Riboflavin kinase and a three-helix minibinder: rounds of substitution, in questions and answers

The target is riboflavin kinase from a stramenopile, possibly one domain of it: MSRNAGASSSSSSSSSPTPAAAIQRGLPADGPPLQRLRLSATVVKGFGRGSKLLGIPTANMDMKEVGERVVHDTTTGIYYGYAMLDGTVYPAVISVGWNPYFDNKSKTVEPHLLHEFDQDFYGEKLHVLLCGFIRKELNFNSLDELIVAIADDIKFAKEKFKDPAVIALATEDPFWTEVTER
The binder is a 66-residue minibinder, and its starting sequence is: MDFKEYLMILVKVMVYIFITDKTLEEIIEELKEFFKDNPDDYPDVDDEILEEIYKEVRKYYKKLKQ

Structure prediction before any mutation:
Amino acid sequence: MSRNAGASSSSSSSSSPTPAAAIQRGLPADGPPLQRLRLSATVVKGFGRGSKLLGIPTANMDMKEVGERVVHDTTTGIYYGYAMLDGTVYPAVISVGWNPYFDNKSKTVEPHLLHEFDQDFYGEKLHVLLCGFIRKELNFNSLDELIVAIADDIKFAKEKFKDPAVIALATEDPFWTEVTER
Amino acid sequence: MDFKEYLMILVKVMVYIFITDKTLEEIIEELKEFFKDNPDDYPDVDDEILEEIYKEVRKYYKKLKQ
């Protein structure tokens, strides 16, 4: 299986594999405006046994709690943003993909918090702010090209987290106050 | 071994490389100790798969640090 991790059985409409070097990142100039989306759900275990490795846990959002607006309004792809866990906001790279077991009938949201944790946080409430788009979901020629693409997504996010407008979203977005007051 | 589980191992290592100051040698050693100490957490990871994980980590470590 040399491809498909983020692009399951019928992921994006891309019909041909894309070389990692050809990937354009960010919102295309002539594309629709990307809305800043806000998601809240309980963290559940993903597929497999996915315990914390090197302090990096799996954080899948319970899609029953994420709600209809997220399903309709979120283009599949890779995003950068923030996730609040237990009152603390962390930078994150967020994968939005099609559920592999439902043939494009539902989506999945997998935030990857860029922080080392001592404990898993299954059962905790996670609040995710999608701040910007990195790339659409793609098919790749090989596992190596998929891995390189993921590494480049993380590097792209790192550069975005240096932008003062993006930094401000970690503290100043009203979402953080709204979910804390609830 | 399930492909999604294998990919998630690599993603976790990539995030770890991204956020730490540790050297490649330190990261490889930590991976070895983790799988040695926690065989029940990833029961499908054998010596052959471990060698593949180490090869992949070496390939992209420099890219993530630069």
């Amino acid at each position: 299986m040399s491809r498909n991790a983020g692009a399951s059985s019928s992921s994006s409409s891309s019909s041909s594999p894309t070389p990692a070097a050809a990937i354009q990142r960010g919102l295309p100039a002539d594309g629709p405006p990307l809305q800043r989306l806000r998601l809240s759900a309980t963290v559940v275990k993903g597929f497999g046994r996915g315990s914390k490795l090197l302090g990096i846990p799996t954080a899948n959002m319970d899609m029953k709690e994420v709600g209809e607006r997220v399903v309709h309004d979120t283009t599949t792809g890779i995003y950068y943003g923030y996730a609040m866990l237990d009152g603390t906001v962390y930078p994150a790279v967020i994968s939005v993909g099609w559920n592999p077991y439902f043939d494009n009938k539902s989506k999945t949201v997998e935030p990857h918090l860029l922080h080392e944790f001592d404990q898993d946080f299954y059962g905790e409430k996670l609040h995710v702010l999608l701040c910007g788009f990195i790339r659409k979901e793609l098919n790749f020629n090989s596992l190596d090209e998929l891995i390189v693409a993921i590494a480049d997504d993380i590097k792209f996010a790192k550069e975005k987290f240096k932008d003062p407008a993006v930094i401000a979203l970690a503290t100043e977005d009203p979402f953080w106050t709204e979910v804390t007051e609830r | 071994m399930d492909f999604k589980e294998y990919l998630m191992i690599l993603v976790k290592v990539m995030v770890y490389i991204f956020i730490t100051d540790k050297t490649l040698e330190e990261i490889i050693e930590e991976l070895k100790e983790f799988f040695k100490d926690n065989p029940d957490d990833y029961p499908d990871v054998d010596d052959e798969i471990l060698e593949e994980i180490y090869k992949e980590v070496r390939k992209y470590y420099k890219k993530l640090k630069q």
Every structure here is a computed model, and every outcome is a predicted change in binding rather than a measured one.

Q: Tyr60 sits on the binder's third helix. What happens with phenylalanine in place of Tyr60?

A: The variant is predicted to bind better, so it becomes the working design. Tyr60 packs against the target's Ile147, and Phe60 does the same without the hydroxyl. Elsewhere, the binder's Phe3 adds a contact with the target's Leu146. Perhaps a purely hydrophobic ring simply suits a hydrophobic neighbour like Ile147 better.

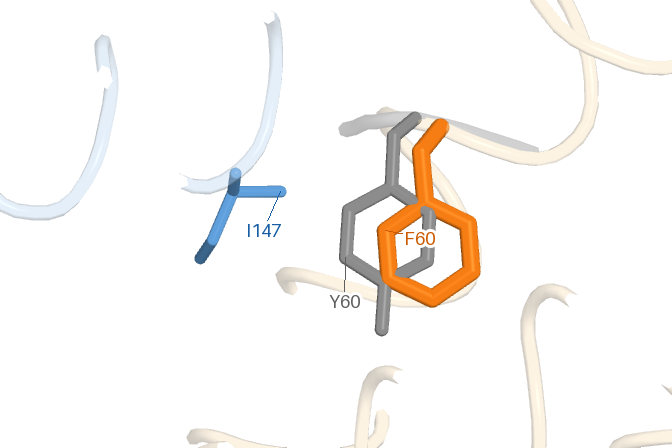
Phenylalanine in place of Tyr60, with the old side chain in gray, the new one in orange and the target's Ile147 in blue. The close-ups each come from a single predicted structure, whose polar contacts are dashed; the text follows the consensus of the predictions, so the two can differ.

Q: Next come two substitutions together: alanine in place of Val15, on the first helix, and glutamate in place of Gln66, at the C-terminal end. What does the pair do?

A: Predicted affinity is lower, and the working design stays as it was. Val15 packs on the target's Ile56 and Leu114, whereas Ala15 makes only slight contact there. Glu66 lies loosely near the target's Lys155, where Gln66 had no lasting partner. The binder's Glu5 gains a salt bridge with the target's Arg49, but Tyr42 loses its hydrogen bond to the backbone of Ser51. Alanine's small size may leave the spot at 15 underfilled, though the two changes cannot be separated.

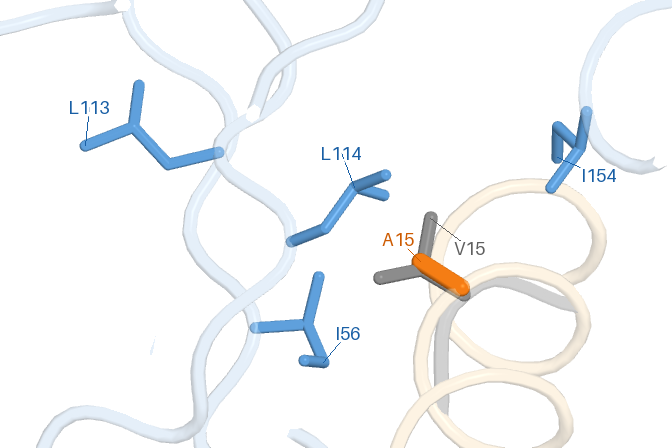
Alanine in place of Val15, near the target's Ile56, Leu113, Leu114 and Ile154.

Q: What if position 15 goes the other way in size, with tryptophan in place of Val15, alongside tyrosine in place of Leu64 on the third helix?

A: This pair is a much poorer predicted binder and is not kept. Trp15 reaches many target residues, among them Val93, His112, Leu114, Ile150 and Ile154, and Tyr64 packs on Ile147 as well as on Ala151, which Leu64 already touched. Yet the binder shifts on the target, and Phe3 and Tyr6 lose their packing on Leu143. The bulk of the new side chains may force that shift, but which of them matters more is unknown.

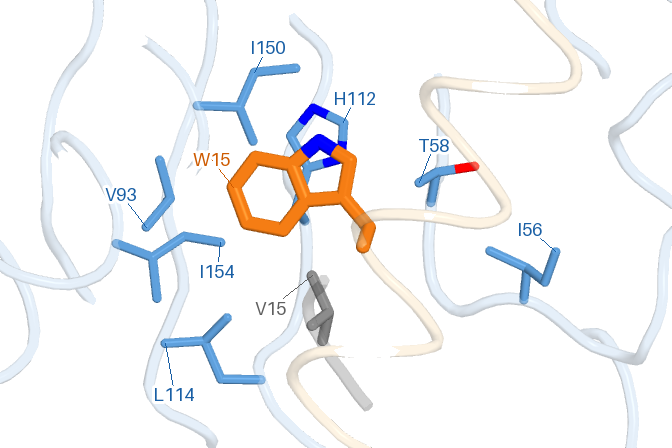
Tryptophan in place of Val15, with the target's Ile56, Thr58, Val93, His112, Leu114, Ile150 and Ile154.

Q: Phe18 lies further along the first helix. How does isoleucine in place of Phe18 fare?

A: It is predicted to impair binding severely, and Phe18 stays. The phenylalanine packs on the target's Leu114, Ile154 and Lys158. Ile18 keeps Ile154 and picks up Ala151, but it loses the other two, and contacts from Phe3 and Tyr6 to the target's Leu143 also vanish. Isoleucine is smaller and has no aromatic ring, so it probably covers less of this surface.

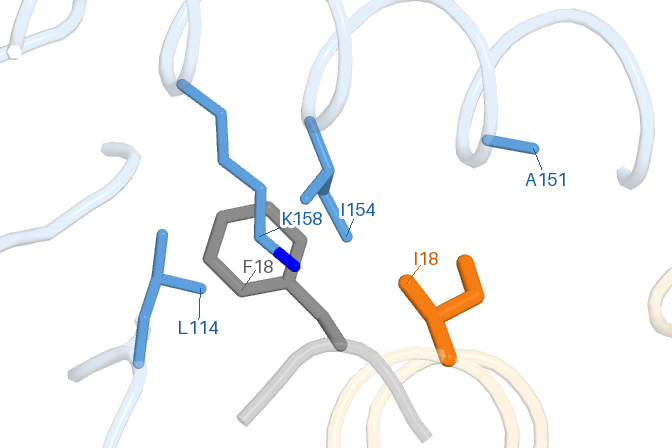
Isoleucine in place of Phe18, with the target's Leu114, Ala151, Ile154 and Lys158.

Q: Suppose the ring at 18 is kept but given a hydroxyl, with tyrosine in place of Phe18, while phenylalanine comes in place of Met14, one turn earlier. What then?

A: The double variant is predicted to bind worse, and neither substitution is carried forward. Met14 touches four target residues, Ile147, Ile150, Ala151 and Ile154, while Phe14 holds only Ile147. Tyr18 makes a hydrogen bond to the backbone of Ala151 and still packs on Ile154 and Lys158, but not on Leu114. The lost packing at 14 is a plausible cost, although this round cannot divide the blame.

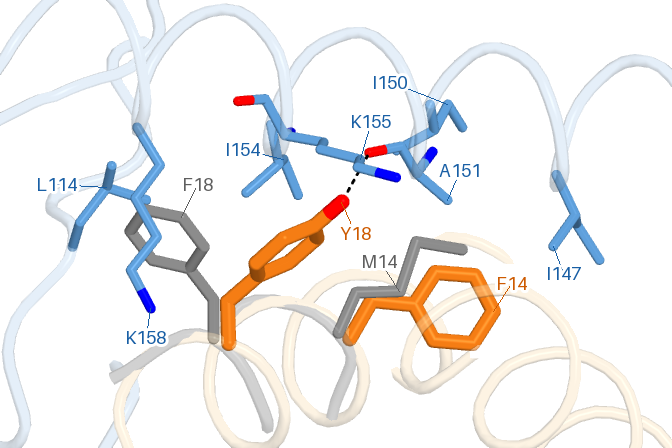
Phenylalanine in place of Met14 and tyrosine in place of Phe18, with the target's Leu114, Ile147, Ile150, Ala151, Ile154, Lys155 and Lys158.

Q: Now a reversal of charge on the third helix: what does glutamate in place of Lys59 do?

A: Predicted affinity is lower, and the lysine is retained. Lys59 forms a salt bridge with the target's Asp144. Glu59 has no lasting contact with the target at all. The likely reason is charge: a negative side chain cannot pair with a negative aspartate.

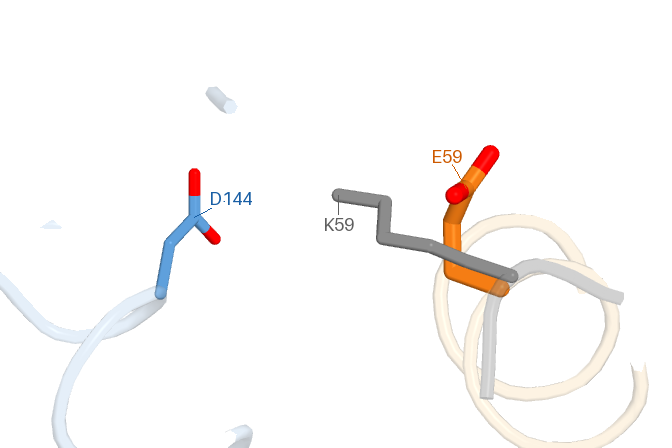
Glutamate in place of Lys59, beside the target's Asp144.

Q: Glu56, also on the third helix, already sits near that same Asp144, like charge facing like. Does proline in place of Glu56 help or hurt?

A: It is predicted to be deleterious, so Glu56 remains. The unfavourable charge is gone, and Pro56 still packs on Ile147 as the glutamate did. However, Phe3 loses its contacts with the target's Leu143 and Leu146, and Leu10 loses Ile147. Proline fits poorly within a helix, which may disturb the binder enough to outweigh any relief in charge.

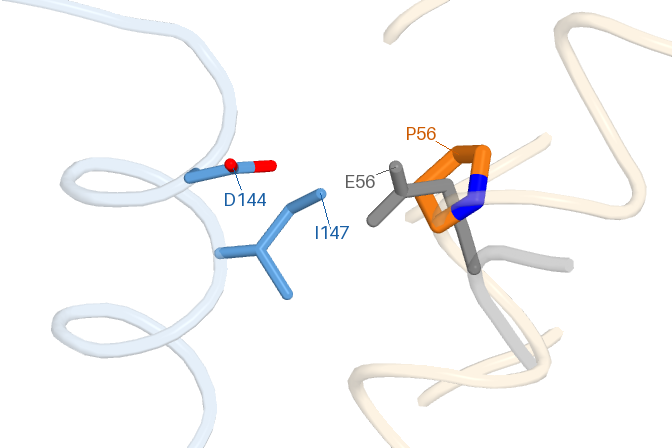
Proline in place of Glu56, near the target's Asp144 and Ile147.

Q: Two substitutions on the first helix come next: tyrosine in place of Lys4 and phenylalanine in place of Ile19. What is the result?

A: The pair is predicted to bind far worse, and the working design is unchanged. Lys4 has no lasting partner on the target, whereas Ile19 packs on Leu114, His115 and Glu116. The model of the variant is too uncertain to say what either new side chain touches, so the contacts offer no explanation.

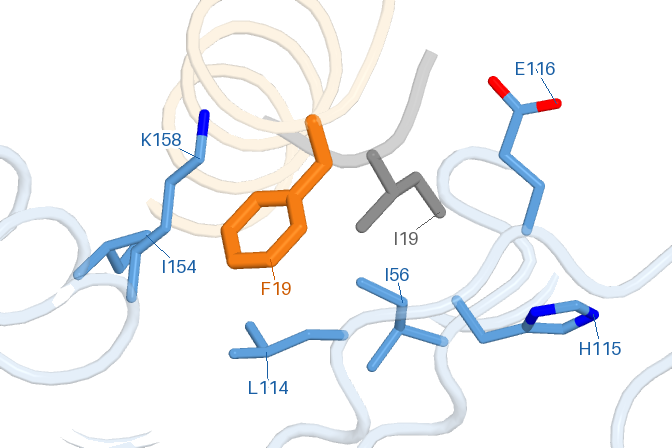
Phenylalanine in place of Ile19, with the target's Ile56, Leu114, His115, Glu116, Ile154 and Lys158.

Q: Val11 faces the target from the middle of the first helix. What about glutamine in place of Val11?

A: Predicted affinity is much lower, and valine stays. Both side chains pack on the target's Ile150, so that contact survives. What goes is nearby: Phe3 loses Leu143 and Leu146, and Leu10 loses Ile147. A polar amide pressed against isoleucine is probably a poor match, even though it still touches.

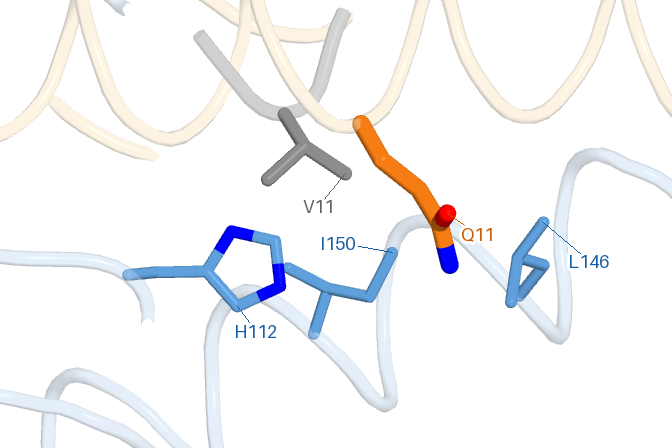
Glutamine in place of Val11, with the target's His112, Leu146 and Ile150.

Q: Tyr42 lies in the loop between the second and third helices. How does glutamine in place of Tyr42 do?

A: It is a far poorer predicted binder, and the tyrosine is kept. Tyr42 makes a hydrogen bond to the backbone of the target's Ser51. Glutamine could also form hydrogen bonds, but the variant's placement is not modelled with confidence, so the reason stays open.

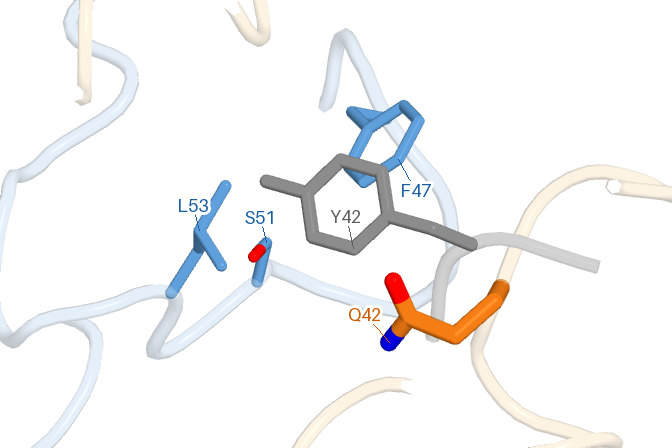
Glutamine in place of Tyr42, with the target's Phe47, Ser51 and Leu53.

Q: Lys12, on the first helix, points toward the target's loop around residues 50 to 58. What does glutamine in place of Lys12 do?

A: It is predicted to improve binding, and it joins Phe60 in the working design. Lys12 bonds to the backbone of Ser51 and to Thr58. Gln12 bonds instead to the backbone of Gly50 and Ile56, and keeps the packing on Leu53, Ile56 and Thr58. Glu5 also gains a salt bridge with Arg49, while Tyr42 gives up its bond to Ser51. A neutral amide may suit this mix of backbone and hydrophobic surface better than a charged amine.

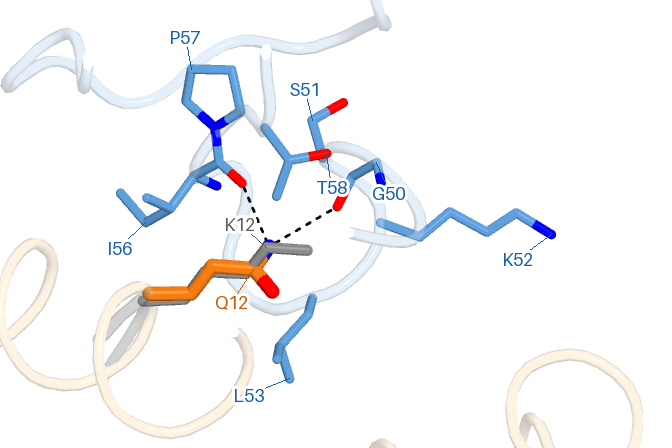
Glutamine in place of Lys12, with the target's Gly50, Ser51, Lys52, Leu53, Ile56, Pro57 and Thr58.

Q: Back to position 19, near the end of the first helix. What follows from asparagine in place of Ile19?

A: Binding is predicted to be severely impaired, and isoleucine stays. Ile19 packs on Leu114, His115 and Glu116; Asn19 keeps only Leu114. Val11 also loses Ile150, and Gln12 loses its bond to the backbone of Gly50. Asparagine is polar and offers less hydrophobic surface, which is the probable cost.

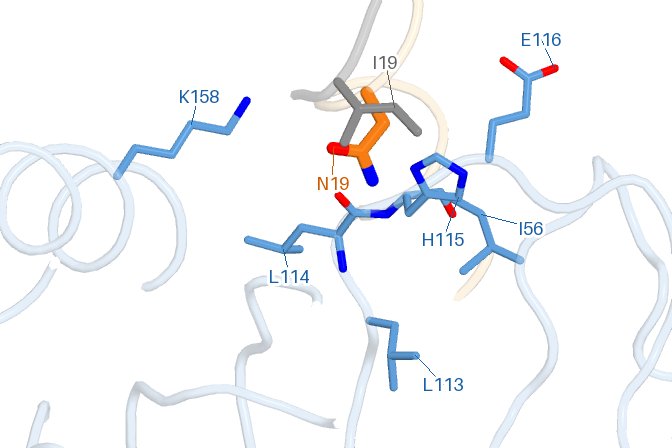
Asparagine in place of Ile19, with the target's Ile56, Leu113, Leu114, His115, Glu116 and Lys158.

Q: And the same kind of change nearer the start of that helix, asparagine in place of Ile9?

A: Again the variant is predicted to bind far worse, and it is dropped. Ile9 packs on the target's Leu53. No reliable placement exists for the asparagine version, so its contacts cannot be read; losing a hydrophobic side chain beside a leucine is a reasonable suspicion, no more.

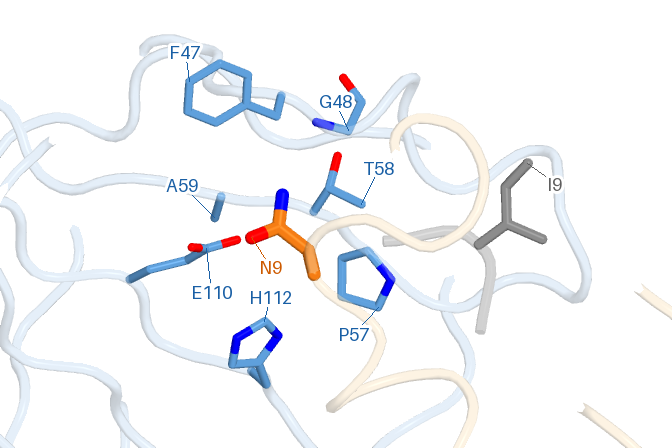
Asparagine in place of Ile9, the variant laid onto the earlier design's pose, with the target's Phe47, Gly48, Pro57, Thr58, Ala59, Glu110 and His112.

Q: Position 15 returns, this time alone and with a charge. What does glutamate in place of Val15 do?

A: It is predicted to be strongly deleterious, so valine holds its place. Glu15 still packs on Ile56 and Leu114, and even adds packing and a hydrogen bond with His112. Elsewhere, the salt bridge between the binder's Asp41 and the target's Lys52 is lost. The new bond apparently does not repay the cost of placing a charge against hydrophobic neighbours.

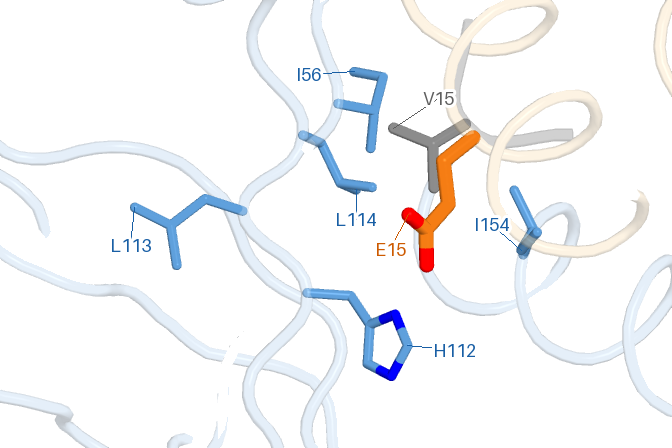
Glutamate in place of Val15, with the target's Ile56, His112, Leu113, Leu114 and Ile154.

Q: What about serine in place of Ile19, a side chain both small and polar?

A: Predicted affinity is far lower, and the isoleucine survives once more. Its packing on Leu114, His115 and Glu116 is what the change puts at risk, but the serine variant has no dependable model to show what replaces it. Serine's small, polar side chain offers little to pack with, which may be the reason.

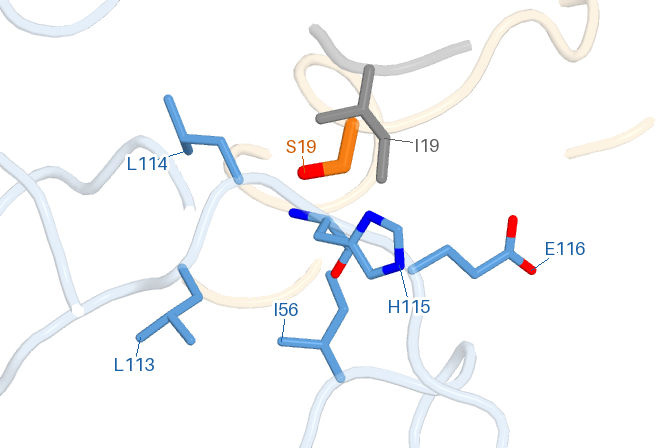
Serine in place of Ile19, with the target's Ile56, Leu113, Leu114, His115 and Glu116.

Q: Two neighbours on the third helix change together: tyrosine in place of Lys63 and isoleucine in place of Leu64. How does the pair fare?

A: It is a better predicted binder, and both substitutions enter the working design. Lys63 packs on Val148 and pairs with Asp152 in a salt bridge. Tyr63 trades that for a hydrogen bond to Asp152, keeps Val148 and adds Ala151. Ile64 holds Ala151 but lets go of Ile154. The tyrosine's ring, able to pack and hydrogen-bond at once, may be the source of the gain, but the pair was never split.

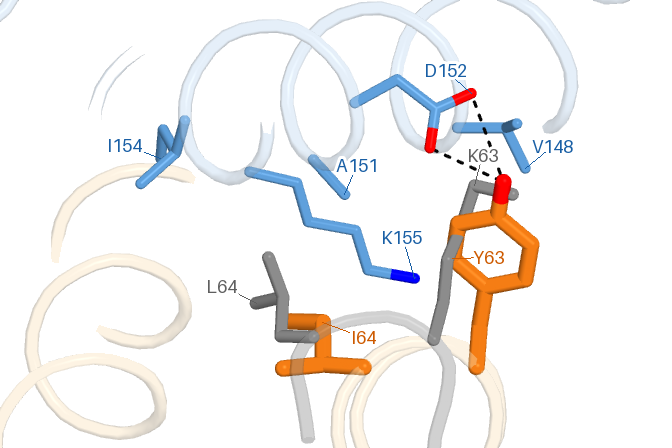
Tyrosine in place of Lys63 and isoleucine in place of Leu64, with the target's Val148, Ala151, Asp152, Ile154 and Lys155.

Q: Tyrosine in place of Phe18 appears again, now with glutamate in place of Phe3, near the start of the first helix. What is the outcome?

A: The pair is predicted to bind worse, and both phenylalanines stay. Phe3 packs on Leu143 and Leu146; Glu3 has no lasting contact. Tyr18 keeps all of Phe18's packing and bonds to the backbone of Ala151. The loss of hydrophobic contact at 3 looks the likelier problem, though tyrosine's share is untested alone.

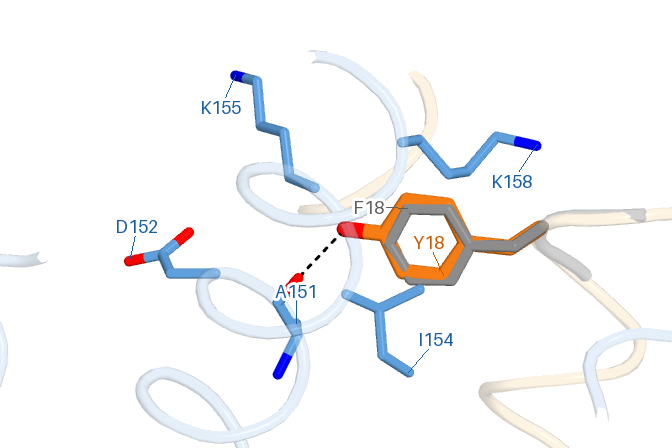
Tyrosine in place of Phe18, with the target's Ala151, Asp152, Ile154, Lys155 and Lys158.

Q: Met8 sits on the first helix, above the target's loop and strand. What does leucine in place of Met8 do?

A: It is predicted to be neutral, so the working design keeps its methionine. Met8 packs on Gly48, Thr58 and His112, while Leu8 packs on Phe47 instead, and Lys4 gains a salt bridge with Glu110. Both are hydrophobic and of similar size, which fits the small difference.

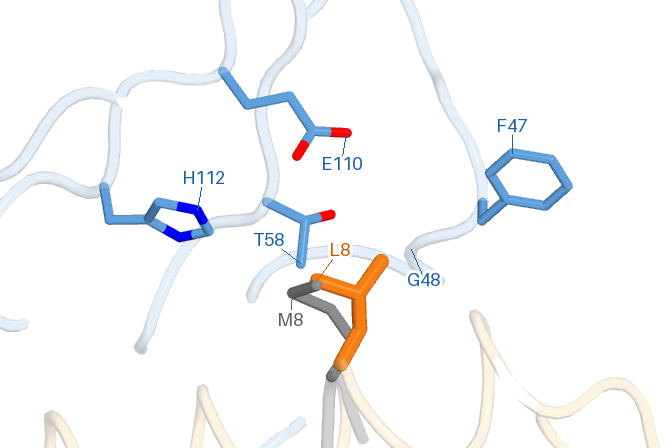
Leucine in place of Met8, with the target's Phe47, Gly48, Thr58, Glu110 and His112.

The best design overall is therefore the one carrying Gln12, Phe60, Tyr63 and Ile64, and it is predicted to bind far better than the start: MDFKEYLMILVQVMVYIFITDKTLEEIIEELKEFFKDNPDDYPDVDDEILEEIYKEVRKFYKYIKQ

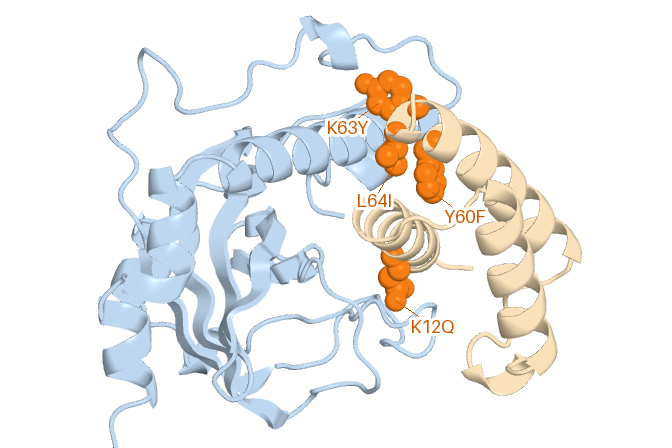
The whole final complex, target in pale blue and binder in pale orange, with the side chains that differ from the start as orange spheres.

Q: What, then, does this target want from a binder?

A: The predictions favor a hydrophobic first helix. Positions 9, 11, 15 and 19 each do far worse with a polar or charged side chain, even where contacts persist. Valine is the best tried at 15: glutamate fails alone, and alanine and tryptophan fail in company. Isoleucine is the best tried at 19. At 18, phenylalanine is favored over isoleucine; tyrosine appears only in losing pairs, so its own effect is unsettled. Phenylalanine at 3 and methionine at 14 also look worth keeping, on the evidence of pairs alone. Position 8 accepts methionine or leucine.

Polar groups are favored where the target offers partners. Glutamine at 12 suits the loop near Gly50 and Ile56, and tyrosine at 42 should stay, for reasons the models leave unclear. On the third helix, keep a positive charge at 59 to meet Asp144, and a phenylalanine at 60 against Ile147. Tyrosine at 63 with isoleucine at 64 works as a pair. Avoid proline at 56, and avoid negative charge facing Asp144 at 59.